# Fitting a minibinder to the tRNA-binding domain of phenylalanine–tRNA ligase

A phenylalanine on a surface loop is the landmark of this site on the tRNA-binding domain of the phenylalanine–tRNA ligase beta subunit from *Lactiplantibacillus plantarum*. The site consists largely of loops that mix hydrophobic and acidic side chains.

Target sequence: SEGLKKVVVGHVLTCEPHPDSDHLHVCQVDVGESEPLQIVCGAPNVAAGEKVIVALPNSWIGGHTKIKKSKMRGVPSNGMLCALDELGFDEKLVPKEVADGIFILPDDATPGDPVF

Starting minibinder, 66 residues: MFSVIIARGIEIYARLTPDALELRFRDRDGNTRRLIFERDGDALRATLEVRRGDTVTTRVYIQRLD

This is the structural model for those sequences.
């Protein structure tokens, strides 16, 4: 699937509090391109240094959700950092123990590689 | 080789290959779980294996992604 190829490994380079939110962070994320992407994330476990699942703009996740560029409280966001339960599987398959917050990939994951 | 990730106080052993993301962990009941996400053509396949003592159950789920 074309949309699955746009779900890639990201490396969070910086992660700073959002100026207008108590819970959002503005992240610069390396996805294997010449410039990092700015992505706004509300997950409690996002932090610089993490390898993450990135849904790029025009990716399709959960079977029917197309990811678009957006603004969150006035700050541009160019994708989404994903939790495992956002992949469209039933909660019985993806227990809450592994779906709390965004999913952290192994440290040896290469930014820009497809996750799947 | 698996890497260790900690989520909600649970150690999750994860391995990312070109075709799959595999997780292994013990749930809070002490059961061993193996969860594999892999591409299956135009779909994403998830396989969950749960080992409870000598009993192993396996569930396979398919999610189309476009």
């Amino acid at each position: 699937s074309e949309g699955l190829k746009k779900v890639v490994v990201g490396h969070v380079l910086t992660c700073e509090p959002h100026p207008d939110s108590d819970h959002l962070h503005v992240c610069q994320v390396d996805v294997g391109e010449s410039e990092p992407l700015q992505i706004v994330c509300g997950a409690p476990n996002v932090a610089a240094g993490e390898k993450v699942i990135v849904a790029l703009p025009n990716s399709w996740i959960g079977g029917h959700t197309k990811i678009k560029k957006s603004k969150m409280r006035g700050v541009p966001s160019n994708g989404m950092l994903c939790a495992l339960d956002e992949l469209g599987f039933d909660e019985k398959l993806v227990p809450k123990e592994v779906a709390d917050g965004i999913f952290i990939l192994p440290d040896d994951a290469t930014p820009g590689d497809p996750v799947f | 080789m698996f890497s260790v990730i900690i989520a909600r106080g649970i150690e999750i052993y994860a391995r990312l290959t070109p075709d799959a993301l595999e997780l292994r962990f013990r749930d809070r009941d002490g059961n061993t779980r193996r969860l594999i996400f892999e591409r299956d053509g135009d779909a994403l396949r998830a396989t969950l294996e749960v080992r409870r003592g000598d009993t192993v159950t396996t569930r396979v789920y398919i999610q189309r992604l476009d």

The binder lays its beta strands across target Phe89, Leu93, Val98, Phe103 and Phe116. Each mutant is made from the best design so far, called the reference, and compared with it. All structures and outcomes are computational predictions, and none comes from an experiment.

## 1. I10T

Binder Ile10, on strand 2, rests against target Glu97. The I10T change is predicted to be neutral for binding, and the starting design remains the reference. Threonine keeps the Glu97 contact, suggesting that a smaller, more polar side chain serves about as well beside this charged residue.

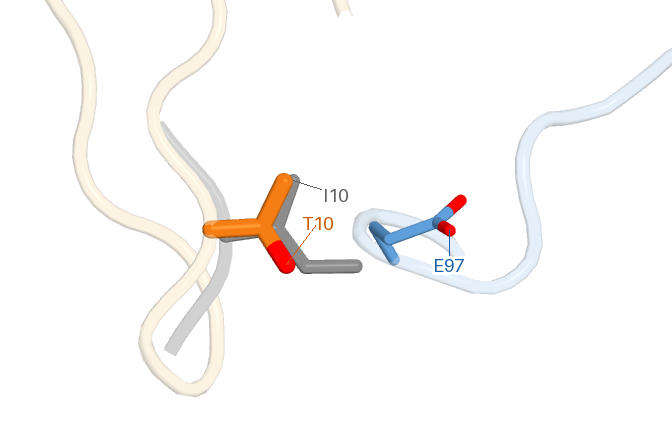
I10T beside target Glu97, with the old side chain in gray, the new one in orange and the target in blue. These views use one predicted model apiece and draw its polar contacts as dashes; the discussion ignores those that don't recur across predictions.

## 2. I5P+L16A

Binder Ile5, on strand 1, touches target Ile104 and Leu105, while Leu16, on strand 2, meets target Pro106, Ala109 and Val115. The mutant's affinity is estimated to be far lower than that of the reference, and it is discarded. No reliable binding pose emerges. Proline may disrupt the strand and alanine may sacrifice hydrophobic packing, but their effects cannot be separated.

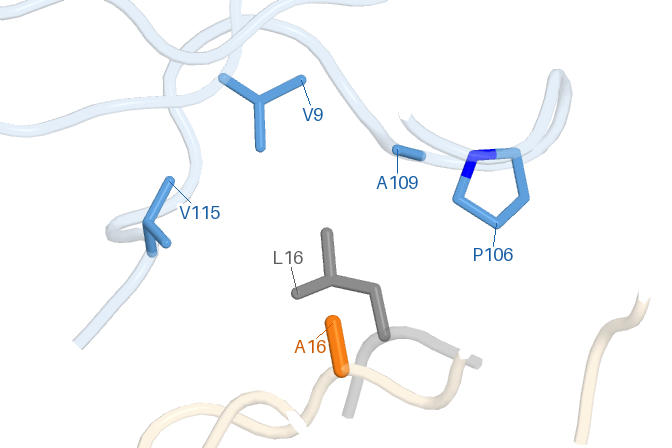
L16A with target Val9, Pro106, Ala109 and Val115.

## 3. L23Y+A46V

Binder Leu23, on strand 3, lies against target Phe103, and Ala46, on strand 5, against target Phe89. The model estimates that L23Y+A46V diminishes binding, so the reference stands. The mutant cannot be placed on the target with confidence. Both mutations add bulk at the interface, making crowding at either position a possible cause.

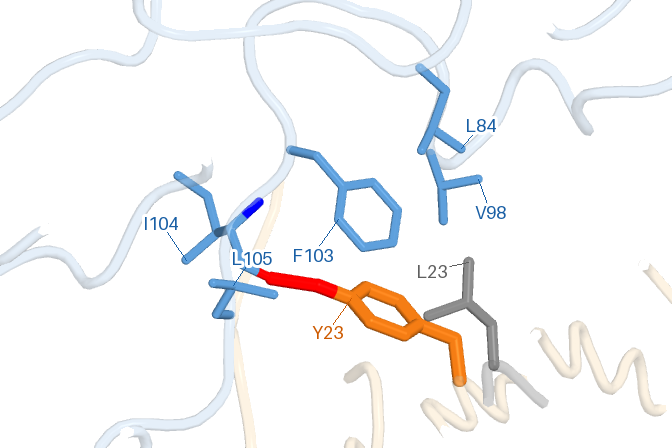
L23Y among target Leu84, Val98, Phe103, Ile104 and Leu105.

## 4. A46V+Q63L

Binder Ala46 contacts target Phe89, and Gln63, on strand 6, contacts target Gly88 and Phe89. For this mutant, predicted affinity is lower than the reference's, and neither mutation is kept. The binder shifts, with Val46 now on target Leu93 and Leu63 on target Phe89, while binder Leu16 leaves target Ala109. The new position may fit less well, and either mutation could be responsible.

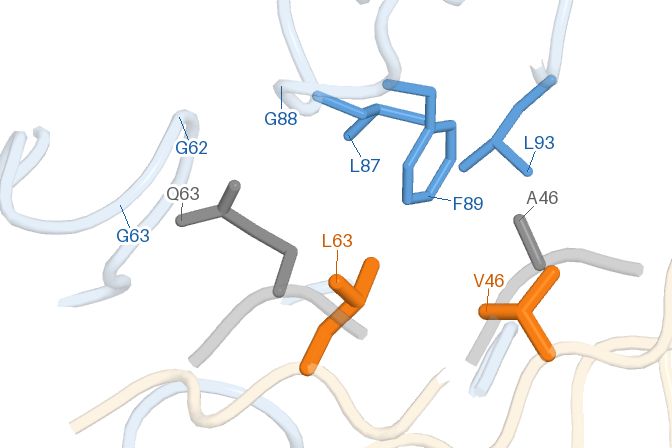
A46V+Q63L near target Leu87, Gly88, Phe89 and Leu93.

## 5. Y61Q+R64P

On binder strand 6, Tyr61 leans on target Phe89 and Leu93, whereas Arg64 only grazes target Gly63. The computed outcome is positive for binding, and Y61Q+R64P becomes the reference. Gln61 retains both packing partners and hydrogen-bonds to the backbone of target Gly88 and Asp90, while Pro64 makes no persistent contact. An amide plausibly suits the exposed peptide groups of this loop, although the proline may also contribute.

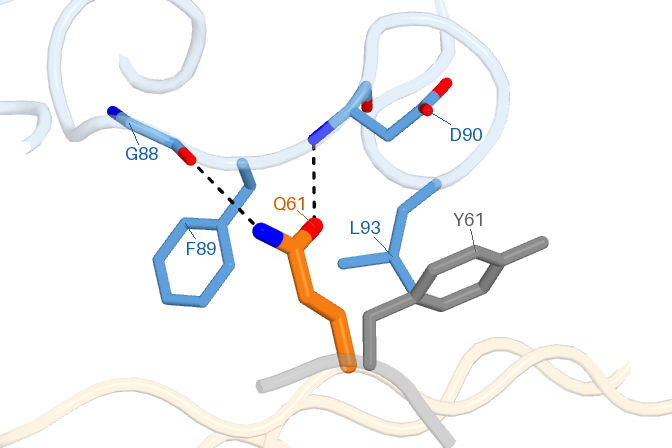
Y61Q with target Gly88, Phe89, Asp90 and Leu93.

## 6. A14S+R28Y

Binder Ala14, on strand 2, touches target Pro106, and the backbone of binder loop residue Arg28 hydrogen-bonds to target Glu97. The A14S+R28Y change is predicted to help binding, and both mutations join the reference. Tyr28 preserves the backbone bond and also packs against Glu97, while Ser14 only brushes target Phe103, Ile104 and Pro106. The added packing could explain the gain, but neither mutation is tested alone.

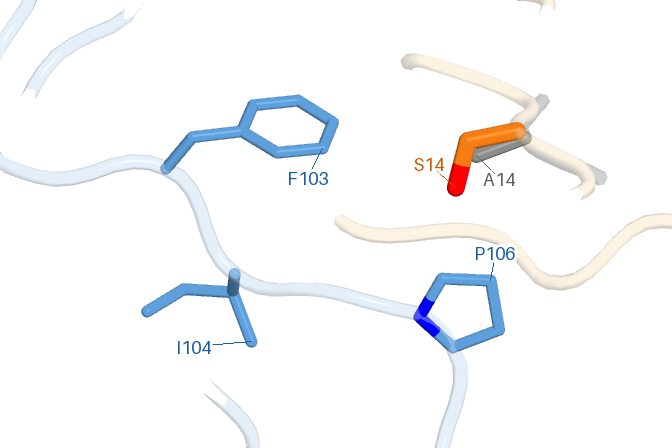
A14S with target Phe103, Ile104 and Pro106.

## 7. I5Q

Binder Ile5 sits against target Ile104. The I5Q mutant's affinity is estimated to be close to that of the reference, which is retained. Gln5 forms a hydrogen bond to the Ile104 backbone, so a polar interaction appears to compensate for the lost hydrophobic one.

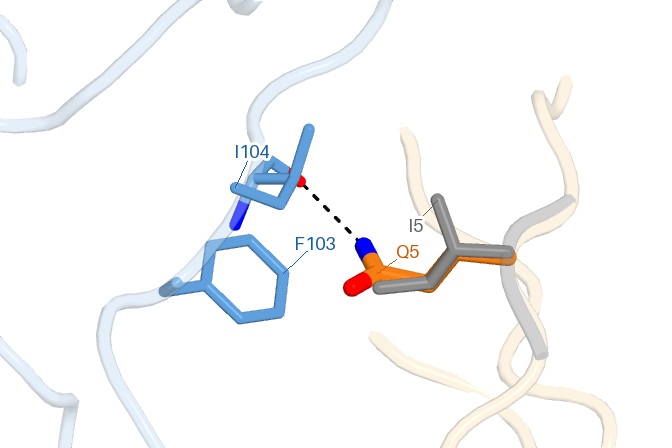
I5Q beside target Phe103 and Ile104.

## 8. R59L+Q63V

On binder strand 6, Arg59 touches target Lys92 despite their shared positive charge, and Gln63 contacts target Phe89 while hydrogen-bonding to the backbone of target Leu87. The model estimates that the pair weakens binding, and it is dropped. Leu59 meets target Leu93, and Val63 meets target Gly88 and Phe89. The Leu87 bond disappears, as does the salt bridge from binder Arg8 to target Asp100. These losses may outweigh any relief from charge repulsion.

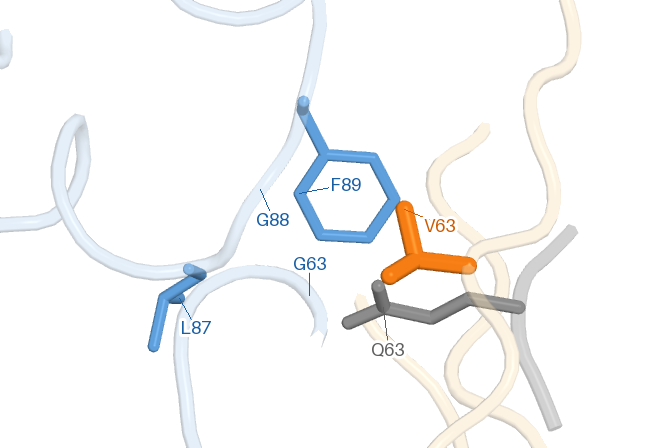
Q63V with target Gly63, Leu87, Gly88 and Phe89.

## 9. L65E+D66H

In the binder's tail, Leu65 packs against target Ser1 and Leu4, and the backbones of Leu65 and Asp66 hydrogen-bond to target Ser1 and Gly3, respectively. Predicted affinity for L65E+D66H is far below that of the reference, which stays unchanged. The tail relocates: Glu65 bonds through its backbone to target Gly88, near the like-charged Asp90, and the His66 backbone bonds to target His64. Losing the original anchorage and bringing two acids together may both be costly.

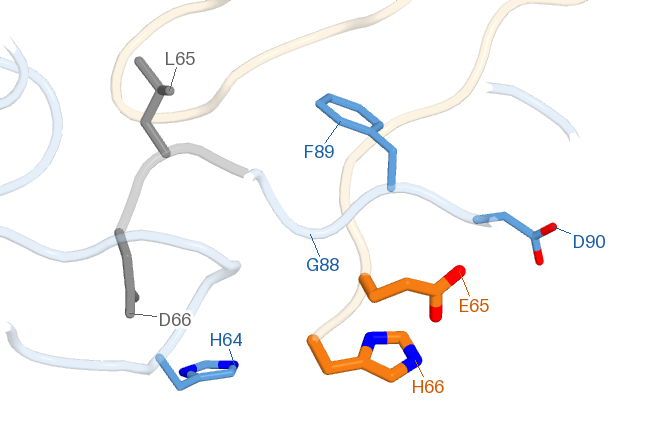
L65E+D66H near target His64, Gly88, Phe89 and Asp90, with the old binder laid onto the new pose.

## 10. A46I

Binder Ala46 now touches both Phe89 and Leu93 of the target. Computed against the reference, A46I is favorable for binding and is carried forward. Isoleucine has the same partners and probably fills the hydrophobic space beside them more completely than a methyl group. The earlier mutants with valine here fare worse, but each carries a second mutation, so neither shows that position 46 must be small.

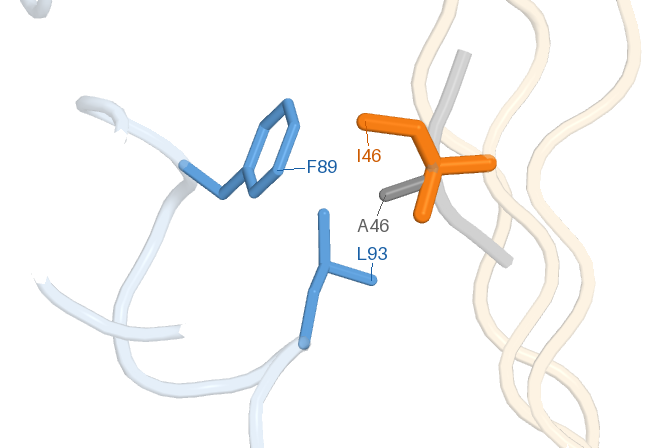
A46I against target Phe89 and Leu93.

## 11. A7V+I10T

Binder Ala7, on strand 1, scarcely reaches target Glu97, against which binder Ile10 rests. The A7V+I10T change is expected to be neutral for binding and is not adopted. Val7 contacts target Asp100, and Thr10 retains only a glancing contact with Glu97. Together with I10T alone, this suggests some tolerance along this acidic stretch.

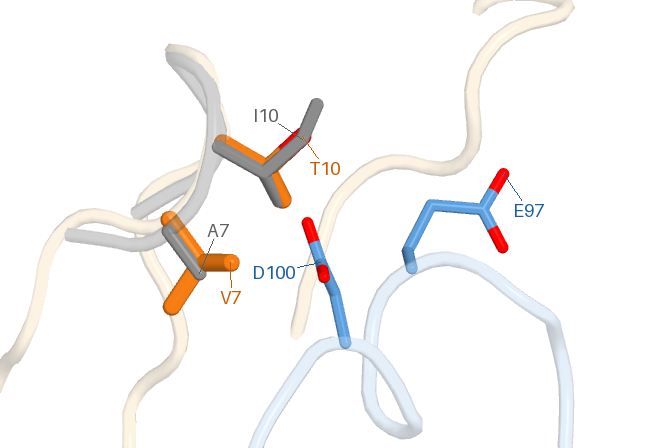
A7V+I10T with target Glu97 and Asp100.

## 12. I46Y

Binder Ile46 packs against target Phe89 and Leu93. The I46Y mutant's affinity is estimated to be much lower than that of the reference, so isoleucine stays. Tyrosine keeps both partners and even hydrogen-bonds to the Leu93 backbone, but binder Leu23 loses target Val98 as contacts rearrange elsewhere. The ring is probably too large to fit without disturbing the rest of the interface.

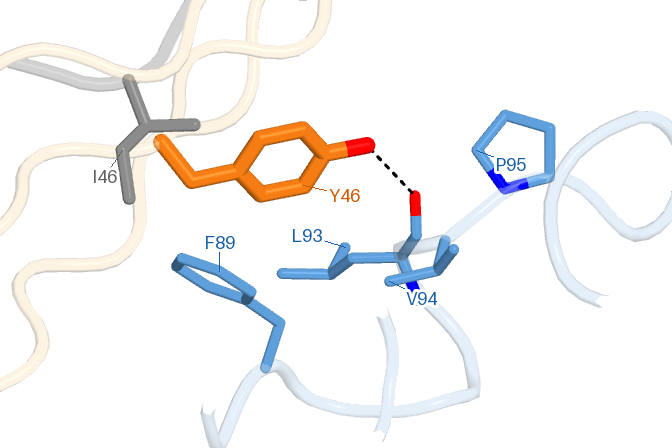
I46Y with target Phe89, Leu93, Val94 and Pro95.

## 13. I5Q+L65F

Binder Ile5 contacts target Ile104, while Leu65 lies against target Leu4 and Phe116 and shares a backbone hydrogen bond with Leu4. The model estimates that I5Q+L65F reduces binding, and the reference holds. Gln5 again bonds to the Ile104 backbone. Phe65 keeps the leucine's partners, adding contact with target Lys5 and a backbone bond to target Gly3. Since I5Q alone is neutral on an earlier reference, L65F is the likelier cause, though its contacts do not explain the decline.

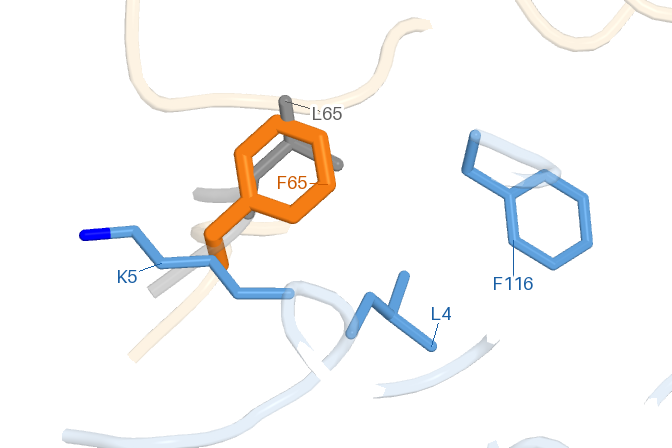
L65F with target Leu4, Lys5 and Phe116.

## 14. L16V

Binder Leu16 rests on target Pro106. With L16V, modelled affinity is lower than the reference's, and leucine is retained. Valine still touches Pro106, so the local contacts offer little explanation. Its shorter, beta-branched side chain may cover this nonpolar surface less well.

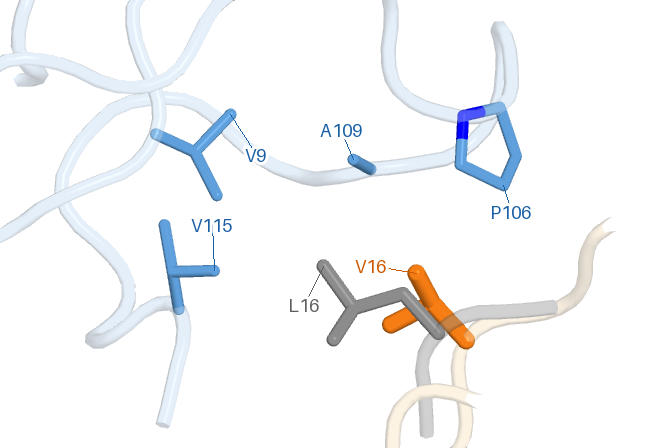
L16V with target Val9, Pro106, Ala109 and Val115.

## 15. I12V+L23Y

Binder Ile12, on strand 2, touches target Val98, and Leu23 touches target Val98 and Phe103. The computed outcome is negative for binding, and the pair is set aside. Val12 keeps its partner. Tyr23 stays on Phe103 and hydrogen-bonds to the target Ile104 backbone but loses Val98, while binder Leu65 parts from target Leu4 and Phe116. Both mutants containing L23Y fare worse, which casts suspicion on the bulkier, more polar tyrosine without isolating it.

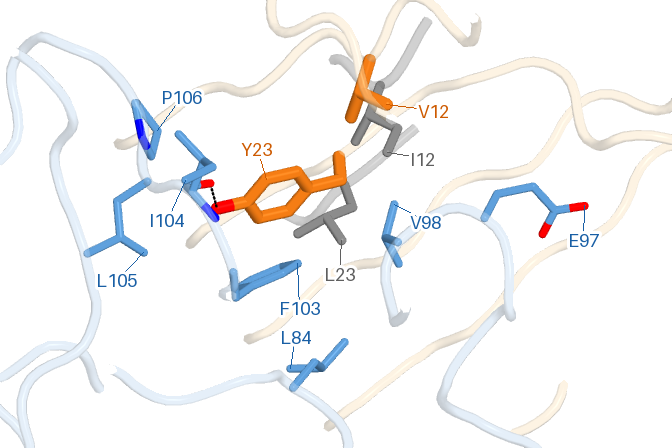
I12V+L23Y near target Val98, Phe103, Ile104 and their neighbors.

## 16. F25K

Binder Phe25, on strand 3, spans target Pro95, Glu97 and Val98. The F25K change is predicted to hurt binding severely, and phenylalanine stays. There is no dependable pose from which to read new contacts. Although lysine could in principle pair with Glu97, the ring's broad nonpolar surface seems to matter much more.

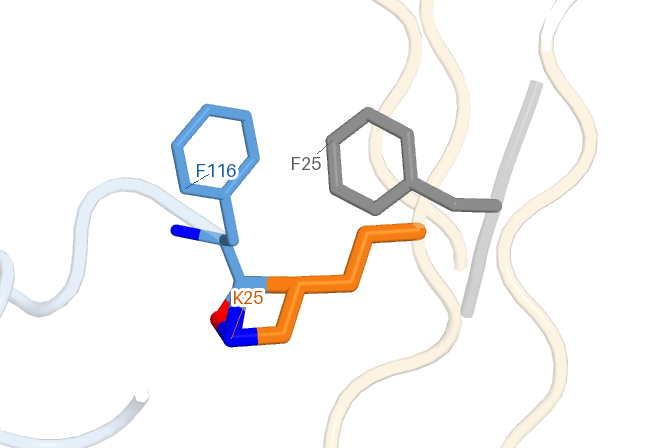
F25K with target Phe116, the old binder laid onto the new pose.

## 17. L16M

Binder Leu16 has target Pro106 as its packing partner. The L16M mutant's affinity is estimated to be similar to that of the reference, which is kept. Methionine retains Pro106 and extends to target Val9 and Val115. Set beside L16V, this suggests that the position needs the reach of leucine but gains little from more.

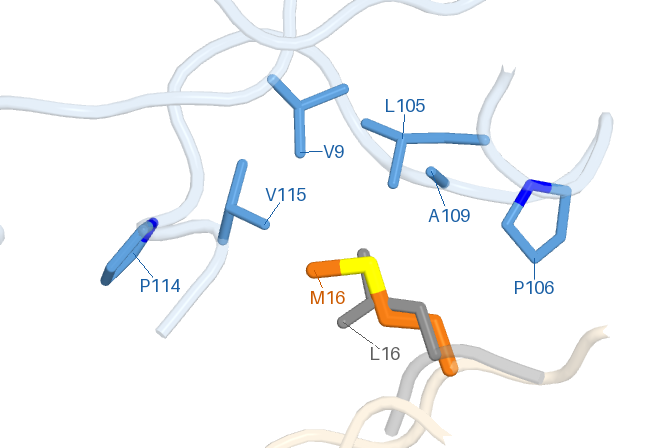
L16M with target Val9, Pro106, Val115 and their neighbors.

## The resulting design and the target's preferences

The best design carries A14S+R28Y+A46I+Y61Q+R64P. It is predicted to bind far better than the starting design, and its interface is modelled with confidence.

Final sequence: MFSVIIARGIEIYSRLTPDALELRFRDYDGNTRRLIFERDGDALRITLEVRRGDTVTTRVQIQPLD

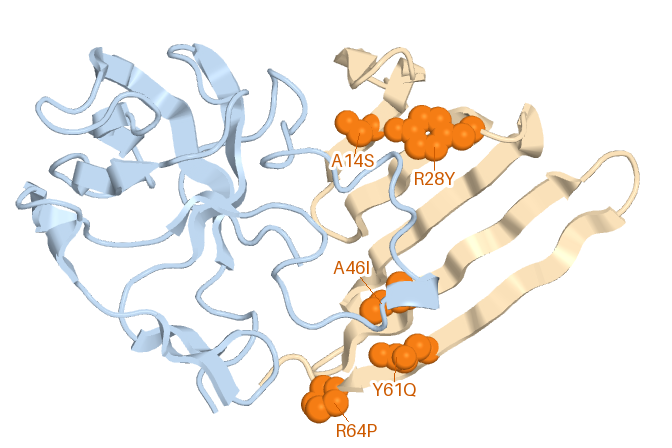
The whole final complex, with the target in pale blue, the binder in pale orange and the side chains that differ from the start as orange spheres.

The predictions favor a hydrophobic binder face with closely matched side-chain sizes. Position 46, against target Phe89 and Leu93, does better with isoleucine than with alanine or tyrosine. Position 25 favors phenylalanine over lysine against target Pro95, Glu97 and Val98, and position 16 suits leucine or methionine beside target Pro106. Binder Phe37 and Leu44 cover target Phe89 and Phe116, although neither is varied.

Paired mutations give less certain guidance. They favor glutamines at binder positions 61 and 63, along the target's Phe89 loop, though their hydrogen bonds do not persist in the final model. They also support Tyr28 beside target Glu97, Leu23 on target Val98 and Phe103, and Leu65 on target Leu4 and Phe116. Binder positions 5 and 10 tolerate glutamine and threonine, respectively.

The predictions argue most directly against tyrosine at binder position 46, lysine at 25 and a shortened side chain at 16. More tentatively, they disfavor proline at 5, tyrosine at 23, nonpolar replacements at 63 and an acidic or aromatic residue at 65. Across this site, an extra hydrogen bond appears to be a poor trade for well-fitted hydrophobic packing.